# A minibinder against Coiled-coil domain containing 42

A tryptophan marks one end of the binding site on Coiled-coil domain containing 42, from Boreoeutheria. From its ring, a helical surface rich in leucine and isoleucine runs to a pair of lysines at the other end. Every structure and binding outcome described here is computed, not measured.

Target sequence: MARYKTLVSMHSDLMQSAQEGQEKIERAKARLARYMEEKDDEVLQHNNELARLQMRFDRARSDVIIWESRWAHIQNTAAKKTLLLGTIKMATLNLFQIVSKQLKETTEVSLEDTHKQLDMIQQFIQDLTDIWAEVKKKDQQQIRV

Starting binder: SGSSEEESEENRAEAKKMLKKAKKALKKLEKWEKKIEEEGGSEEDEELLALVRYLRSLIRGFIGIINEFLAL

Co-folded model of the target and the binder:
Amino acid sequence: MARYKTLVSMHSDLMQSAQEGQEKIERAKARLARYMEEKDDEVLQHNNELARLQMRFDRARSDVIIWESRWAHIQNTAAKKTLLLGTIKMATLNLFQIVSKQLKETTEVSLEDTHKQLDMIQQFIQDLTDIWAEVKKKDQQQIRV
Amino acid sequence: SGSSEEESEENRAEAKKMLKKAKKALKKLEKWEKKIEEEGGSEEDEELLALVRYLRSLIRGFIGIINEFLAL
Repeated sequence: MARYKTLVSMHSDLMQSAQEGQEKIERAKARLARYMEEKDDEVLQHNNELARLQMRFDRARSDVIIWESRWAHIQNTAAKKTLLLGTIKMATLNLFQIVSKQLKETTEVSLEDTHKQLDMIQQFIQDLTDIWAEVKKKDQQQIRV
Repeated sequence: SGSSEEESEENRAEAKKMLKKAKKALKKLEKWEKKIEEEGGSEEDEELLALVRYLRSLIRGFIGIINEFLAL
């Protein structure tokens, strides 16, 4: 009788201890599950932040490319203007030299005074027109002899 | 900033003055060309006509360059 009661009491104590152990295991599993979920949420939040930063970086990069293109166009236009101005001045000087040679005149005009060179070209054309007209008038008067 | 814009406007004003003068020269040259075509006939007049046509082509090219500048 006494031995049987001791065995029953030991069995009850082991069942209580096993149940308490199982409850501790389940609480530990729950804490781990919460911890893993919290870390998954943190990773998702960081990935969302990275995506927003990437979008801001891409927009800023696009803006830089746009402004660099505008700057290159401005520089190209300025270079074209400088080249054409030089070409205009050289063409005017060349025309003036051709005109001066045809008149057999030594006119002292600055190589940098493009407007005076143009004025002299106009005067040269007018002077040649007047000379030609005078010669034609004299030829008409003298042919009858 | 302001200096670059002022220089650009001065250059455009100068180019417009050059254009006006070149067009006047062209007009005078074209009038002379027509007089030679109508009243000339000598060998010397033919050489003169060739010169006038050459100068006309140069001035037309010059006007083209100025117009290209003003288009920028």

The 72-residue binder meets this surface with two helices. Residues cited with numbers up to 72 are the binder's, and higher numbers are the target's. Each candidate is compared with the parent sequence, the best design so far, and its mutations carry forward only if it ranks higher.

## W32L

In terms of predicted binding, W32L is neither a gain nor a loss. In helix 1, W32 lies against target L128, T129 and W132. Leucine gives up T129 but still reaches both hydrophobic residues, which may be enough. Elsewhere, Y54 meets target I98, and K21 stops packing against D119.

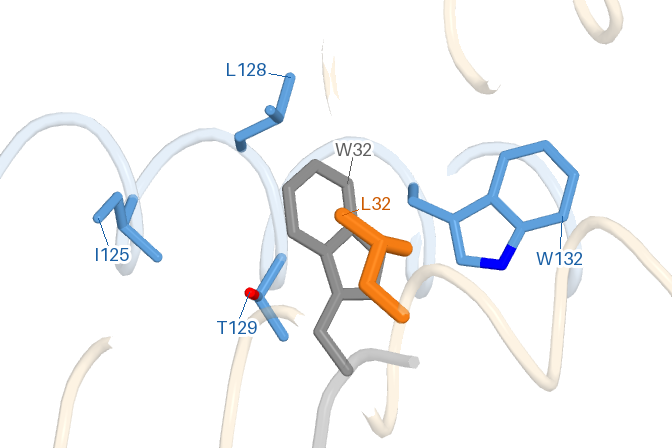
W32L, with the old side chain gray, the new one orange, and target I125, L128, T129 and W132 blue. Only one of the repeated predictions is pictured each time, with dashes for its possible hydrogen bonds; a bond that most other predictions lack is treated as absent in the text.

## E14K, L29F and L58F

Together, E14K, L29F and L58F make predicted binding weaker. In the parent sequence, E14 hydrogen-bonds to target H115, while L29 and L58 rest on I125 and L95, respectively. The candidate cannot be placed reliably, so its contacts are unknown. Crowding by the rings and the charge reversal are both possible causes.

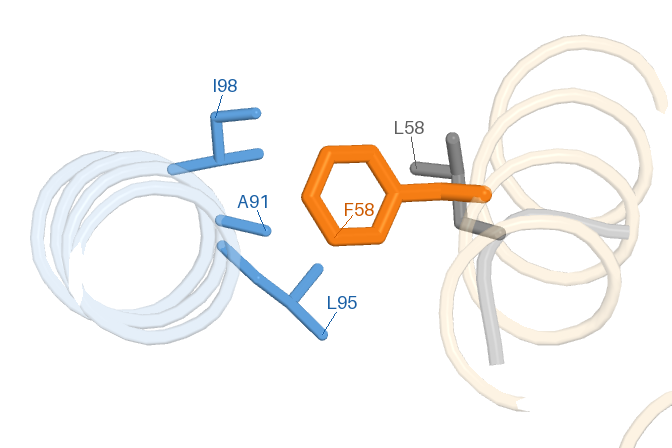
L58F beside target A91, L95 and I98.

## W32L, K35Q and L51D

Versus the parent sequence, the W32L, K35Q and L51D variant is predicted to bind about equally well. L32 covers the same target residues as tryptophan, but Q35 only grazes W132, and D51 loosens the contact with Q102. New packing of L48 against target L128 and L55 against I125 may compensate.

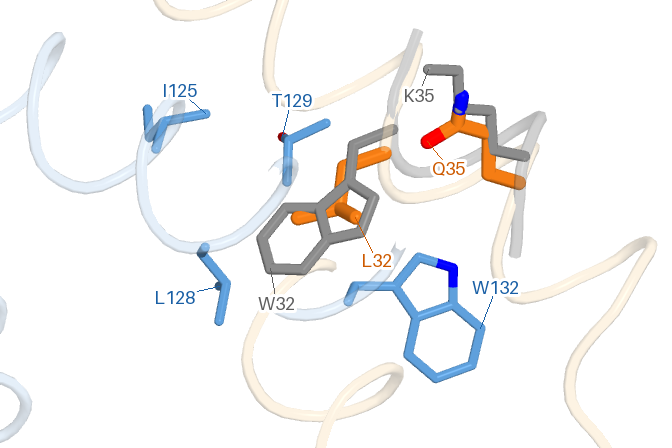
W32L and K35Q with target I125, L128, T129 and W132.

## L51K

L51K has no appreciable consequence for modelled complex formation. The helix 2 leucine leans on target Q102, whereas lysine finds no lasting partner. A25 now meets target Q122, and L55 meets I125. The contact between leucine and a polar glutamine appears dispensable.

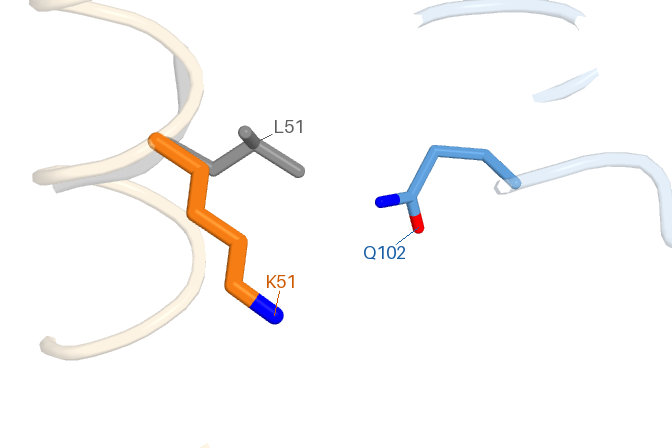
L51K near target Q102.

## E14L, F62S and L72Q

With E14L, F62S and L72Q, predicted affinity falls. Leucine cannot reproduce the side-chain hydrogen bond from E14 to target H115. Serine removes the ring that sits among I88, A91, T92 and L118, and glutamine replaces the terminal leucine beside K80 and K81. Lost hydrophobic surface is a plausible cause, but the modelled placement is uncertain and no mutation can be singled out.

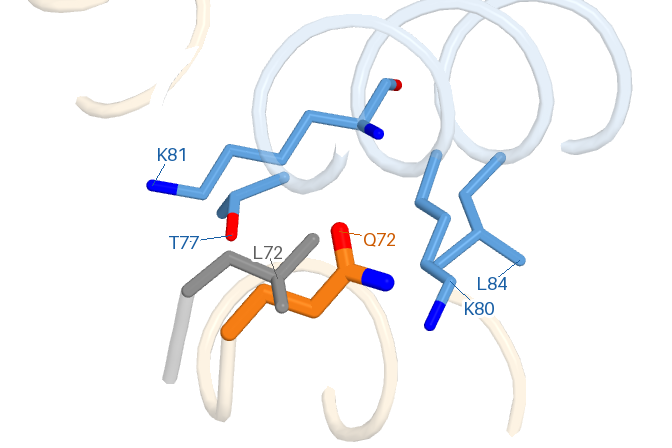
L72Q with target T77, K80, K81 and L84.

## E14S, W32I and I59T

The binder receives E14S, W32I and I59T, and the predicted outcome is an improvement. S14 keeps the hydrogen bond to target H115 without packing against it. I32 holds L128 and T129 but misses W132, and T59 loses faint contacts with L95 and I125. Y54 gains target I98, while K21 loses its packing against D119. These contacts do not readily explain the gain. All three mutations carry forward.

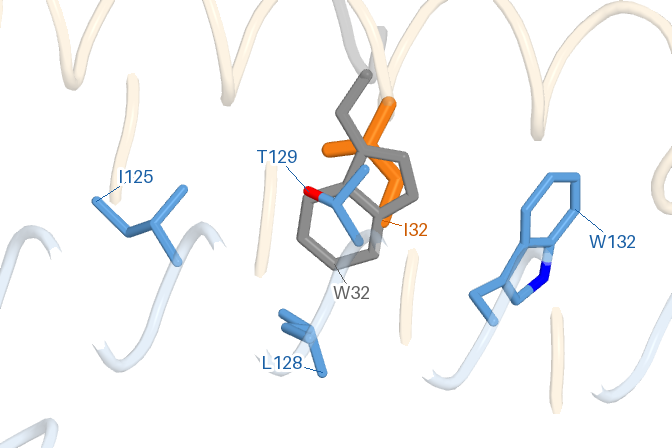
W32I beside target I125, L128, T129 and W132.

## L72A

For predicted binding, L72A is a large step backward. L72, just beyond helix 2, lies against target K80 and K81, and the alanine candidate has no dependable bound arrangement. Lysine carries a hydrocarbon stalk beneath its charge, and a methyl group is probably too short to cover it.

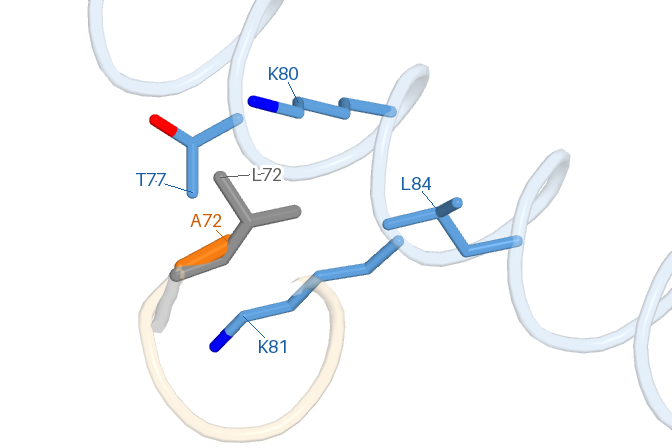
L72A near target T77, K80, K81 and L84.

## E68L

E68L makes predicted binding stronger and joins the parent sequence. Both side chains contact target L84 from the end of helix 2, and M18 now also reaches I88. A likely benefit is the removal of a carboxylate from beside a hydrophobic patch, since shielding a charge from water is costly.

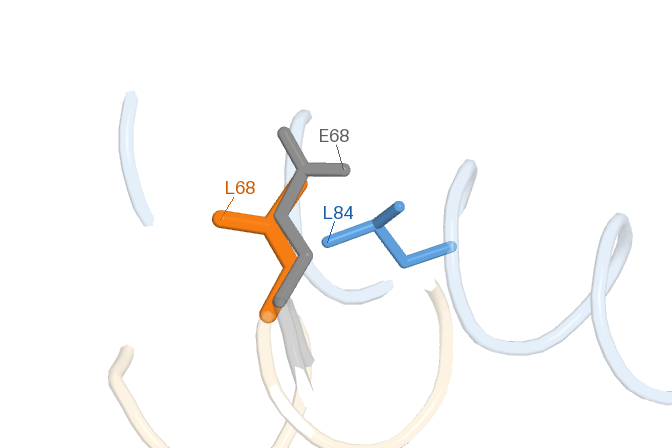
E68L beside target L84.

## N11L

Against the parent sequence, the N11L variant is predicted to be a far weaker binder. Either residue only brushes target L85 from helix 1, so leucine adds little packing. Elsewhere, M18 leaves target I88, K21 loses a backbone hydrogen bond to Q122, and K28 gains contact with Q126. Helix 1 may have shifted, though the local contacts do not explain so large a drop.

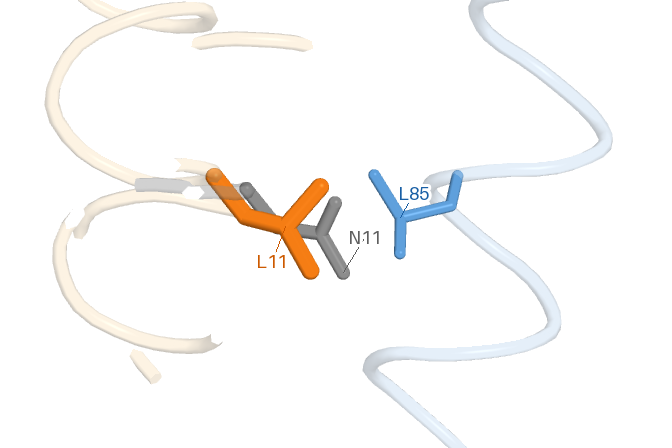
N11L near target L85.

## I32W

I32W brings a gain in modelled complex formation and is retained. The restored tryptophan keeps target L128 and T129 and adds W132. K21 packs against D119 again, and K28 against Q122 and Q126. The K21 backbone hydrogen bond to Q122 disappears, as do the L48–L128 and Y54–I98 contacts.

Reaching W132 probably matters, since leucine also reaches it and matches tryptophan. The result suggests that the earlier triple mutant owes its gain to E14S, I59T or both.

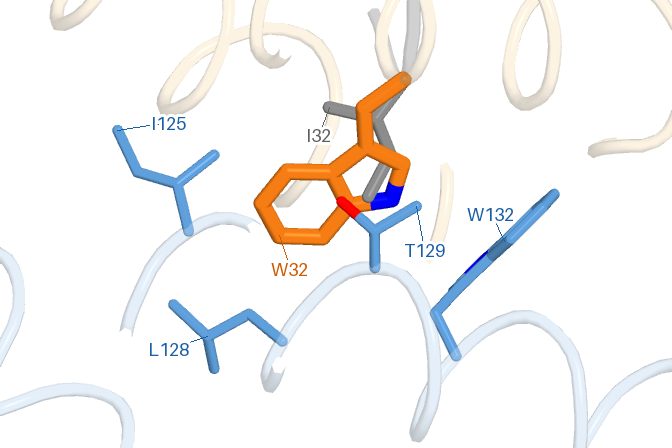
I32W with target I125, L128, T129 and W132.

## F62L

With F62L, predicted affinity rises, and the mutation is kept. Phenylalanine spans target I88, A91, T92, L95 and L118 from helix 2, whereas leucine retains only I88. Packing of M18 against H115 and K28 against Q126 also lapses. The contacts do not account for the gain, although a smaller side chain might sit with less strain.

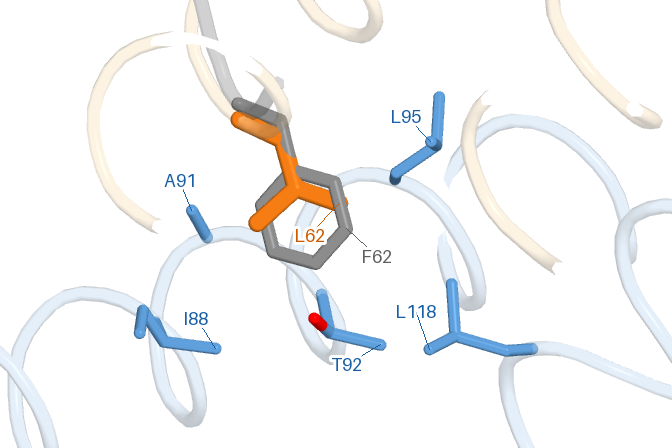
F62L among target I88, A91, T92, L95 and L118.

## L58N

L58N is introduced, and the predicted outcome is essentially unchanged. Asparagine, similar in size to leucine, still rests on target L95, and Y54 picks up I98. This helix 2 position seems to tolerate a polar group, but the parent sequence keeps leucine.

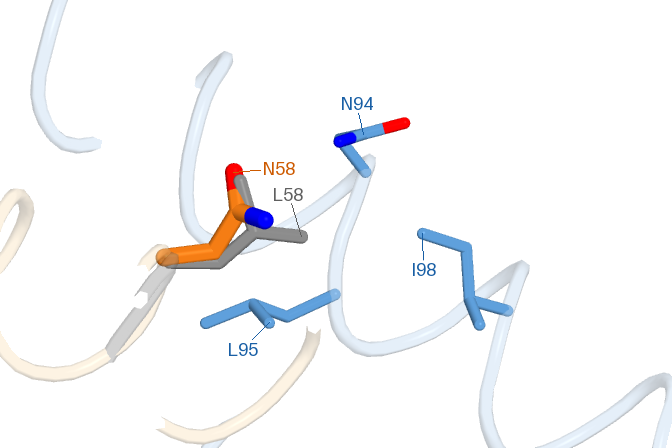
L58N beside target N94, L95 and I98.

## I65L

I65L neither advances nor sets back predicted binding. Isoleucine contacts target T87 and I88, while leucine contacts L84 and I88. Both isomers supply hydrophobic cover for I88, which may be what matters at this position.

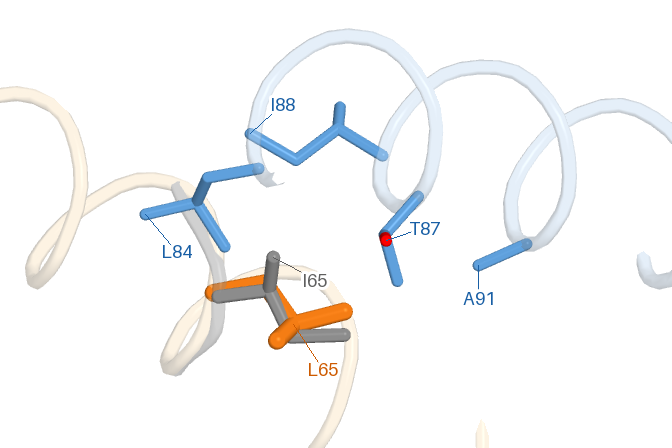
I65L with target L84, T87, I88 and A91.

## L72V

L72V leaves predicted binding about the same. Leucine here touches target K80, K81 and L84, and valine keeps only K81. Given the large loss with alanine, a branched hydrophobic side chain that still reaches K81 appears sufficient.

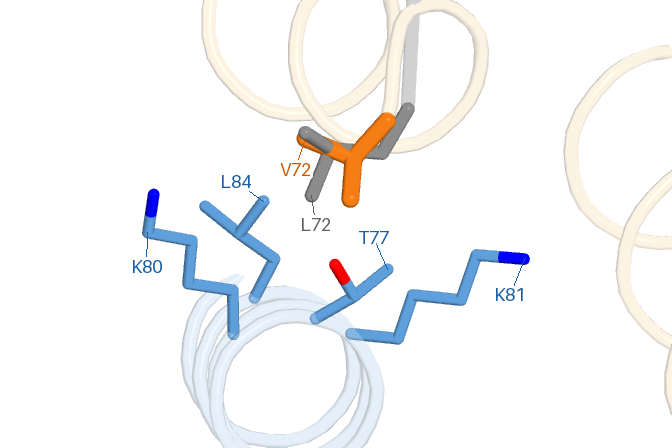
L72V near target T77, K80, K81 and L84.

## S14T, K35W and L51S

Relative to the parent sequence, the S14T, K35W and L51S variant is expected to be the weaker binder. T14 touches target H115 without the hydrogen bond, and S51 lets go of Q102. W35 extends its contact from W132 to T129 and A133. The lost hydrogen bond is a reasonable suspect, but its effect is not isolated.

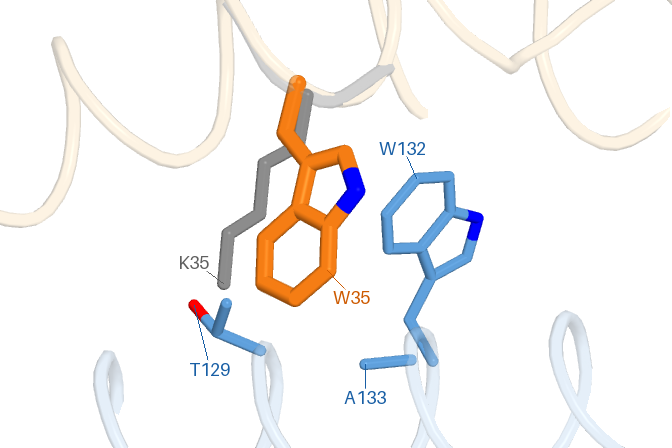
K35W beside target T129, W132 and A133.

## L68G

L68G makes no real difference to modelled complex formation. In this parent sequence, L68 only skims target L84, as does glycine. This supports the inference that E68L helps more by removing glutamate than by adding leucine.

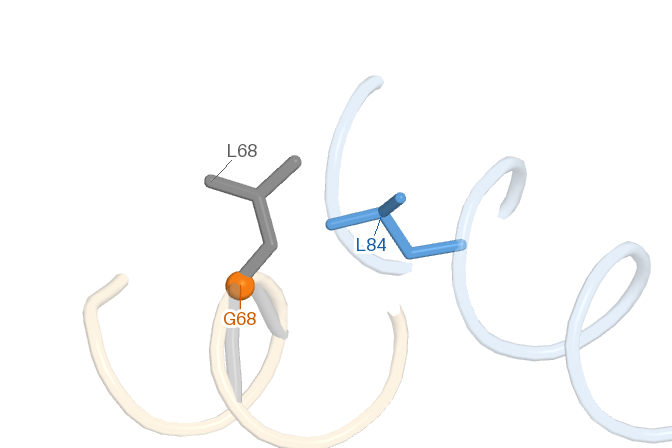
L68G near target L84.

## M18S, K21S and K35W

With M18S, K21S and K35W, predicted affinity stays level. S18 forfeits methionine's packing against target I88, T114 and L118, and S21 keeps L118 but loses the salt bridge to D119. The S14–H115 hydrogen bond also goes, and K28 trades its hydrogen bond to Q126 for packing. These losses may be offset by W35 spreading over target T129, W132 and A133, and by A22 and L62 meeting L118.

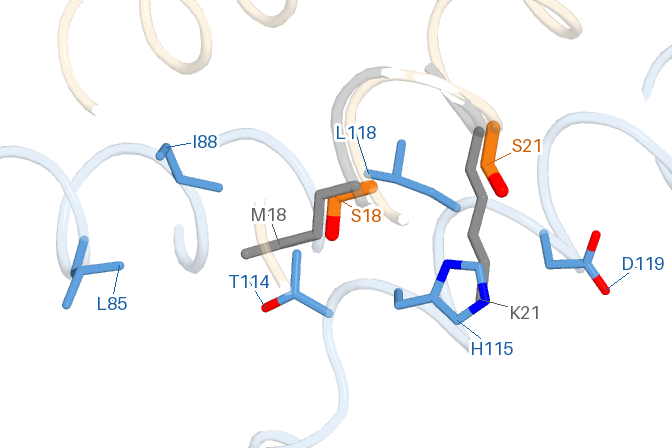
K21S and M18S with target L85, I88, T114, H115, L118 and D119.

## I36Y, S42E and L72D

The binder takes on I36Y, S42E and L72D, and the predicted outcome is a steep decline. Y36 loosens isoleucine's contact with target W132, while loop residue 42 remains marginal to K136. D72 forms a salt bridge with K81 but gives up packing against K80, K81 and L84.

The D45–K136 salt bridge and the W32–L128 and L55–I98 contacts also vanish, although M18 gains H115 and Y54 gains I98. The new interactions apparently cannot offset losses at both ends of the site, and the blame cannot be assigned to one mutation.

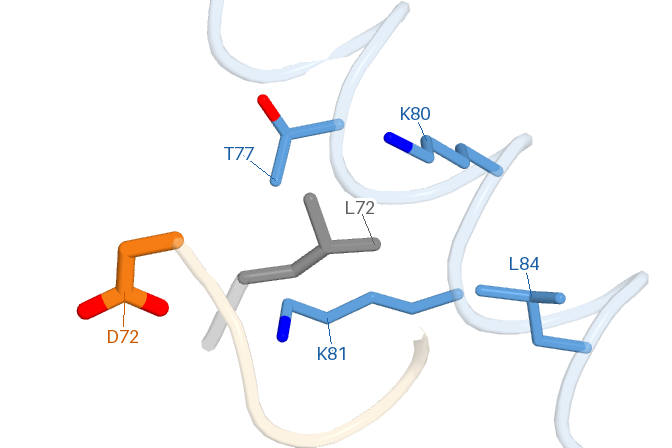
L72D beside target T77, K80, K81 and L84.

## The resulting design and the target's preferences

The best design is the F62L candidate, which differs from the start by E14S, I59T, F62L and E68L and is predicted to bind far better, with a confidently modelled interface.

Final binder: SGSSEEESEENRASAKKMLKKAKKALKKLEKWEKKIEEEGGSEEDEELLALVRYLRSLTRGLIGIINLFLAL

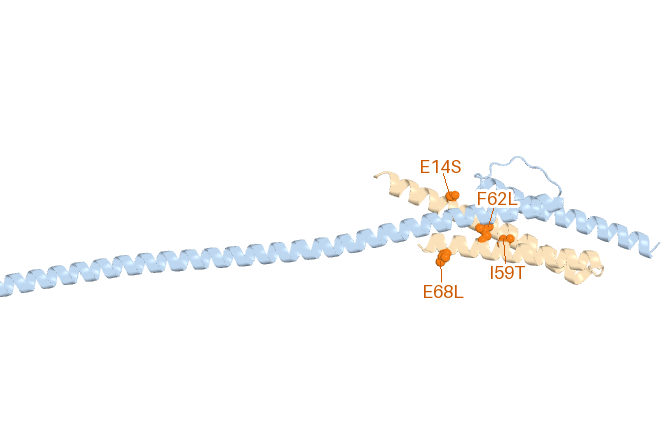
The whole final complex, with the target pale blue, the binder pale orange and side chains that differ from the start as orange spheres.

The predictions favor hydrophobic cover at both ends of the site. Target W132 is best met by tryptophan or leucine at binder position 32, supported by K35, I36, L48 and D45, which hydrogen-bonds to the ring and pairs with target K136. At the other end, target K81 suits leucine or valine at position 72, alongside F69.

Between them, target I88 gathers binder M18, L62, I65, I66 and F69. Leucine is preferred to phenylalanine at 62, and either leucine or isoleucine serves at 65. Along the polar edge, the best design pairs S14 with target H115, K21 with D119 and K28 with Q126, though packing elsewhere seems able to replace these bonds. Positions 51 and 58 tolerate some polar substitutions, and 68 accepts leucine or glycine.

The predictions argue against alanine at 72, leucine at 11, glutamate at 68 and isoleucine at 32. Polar residues at 62 or 72, and aromatic rings at 29, 36 or 58, also warrant caution, although that evidence comes only from combined mutations.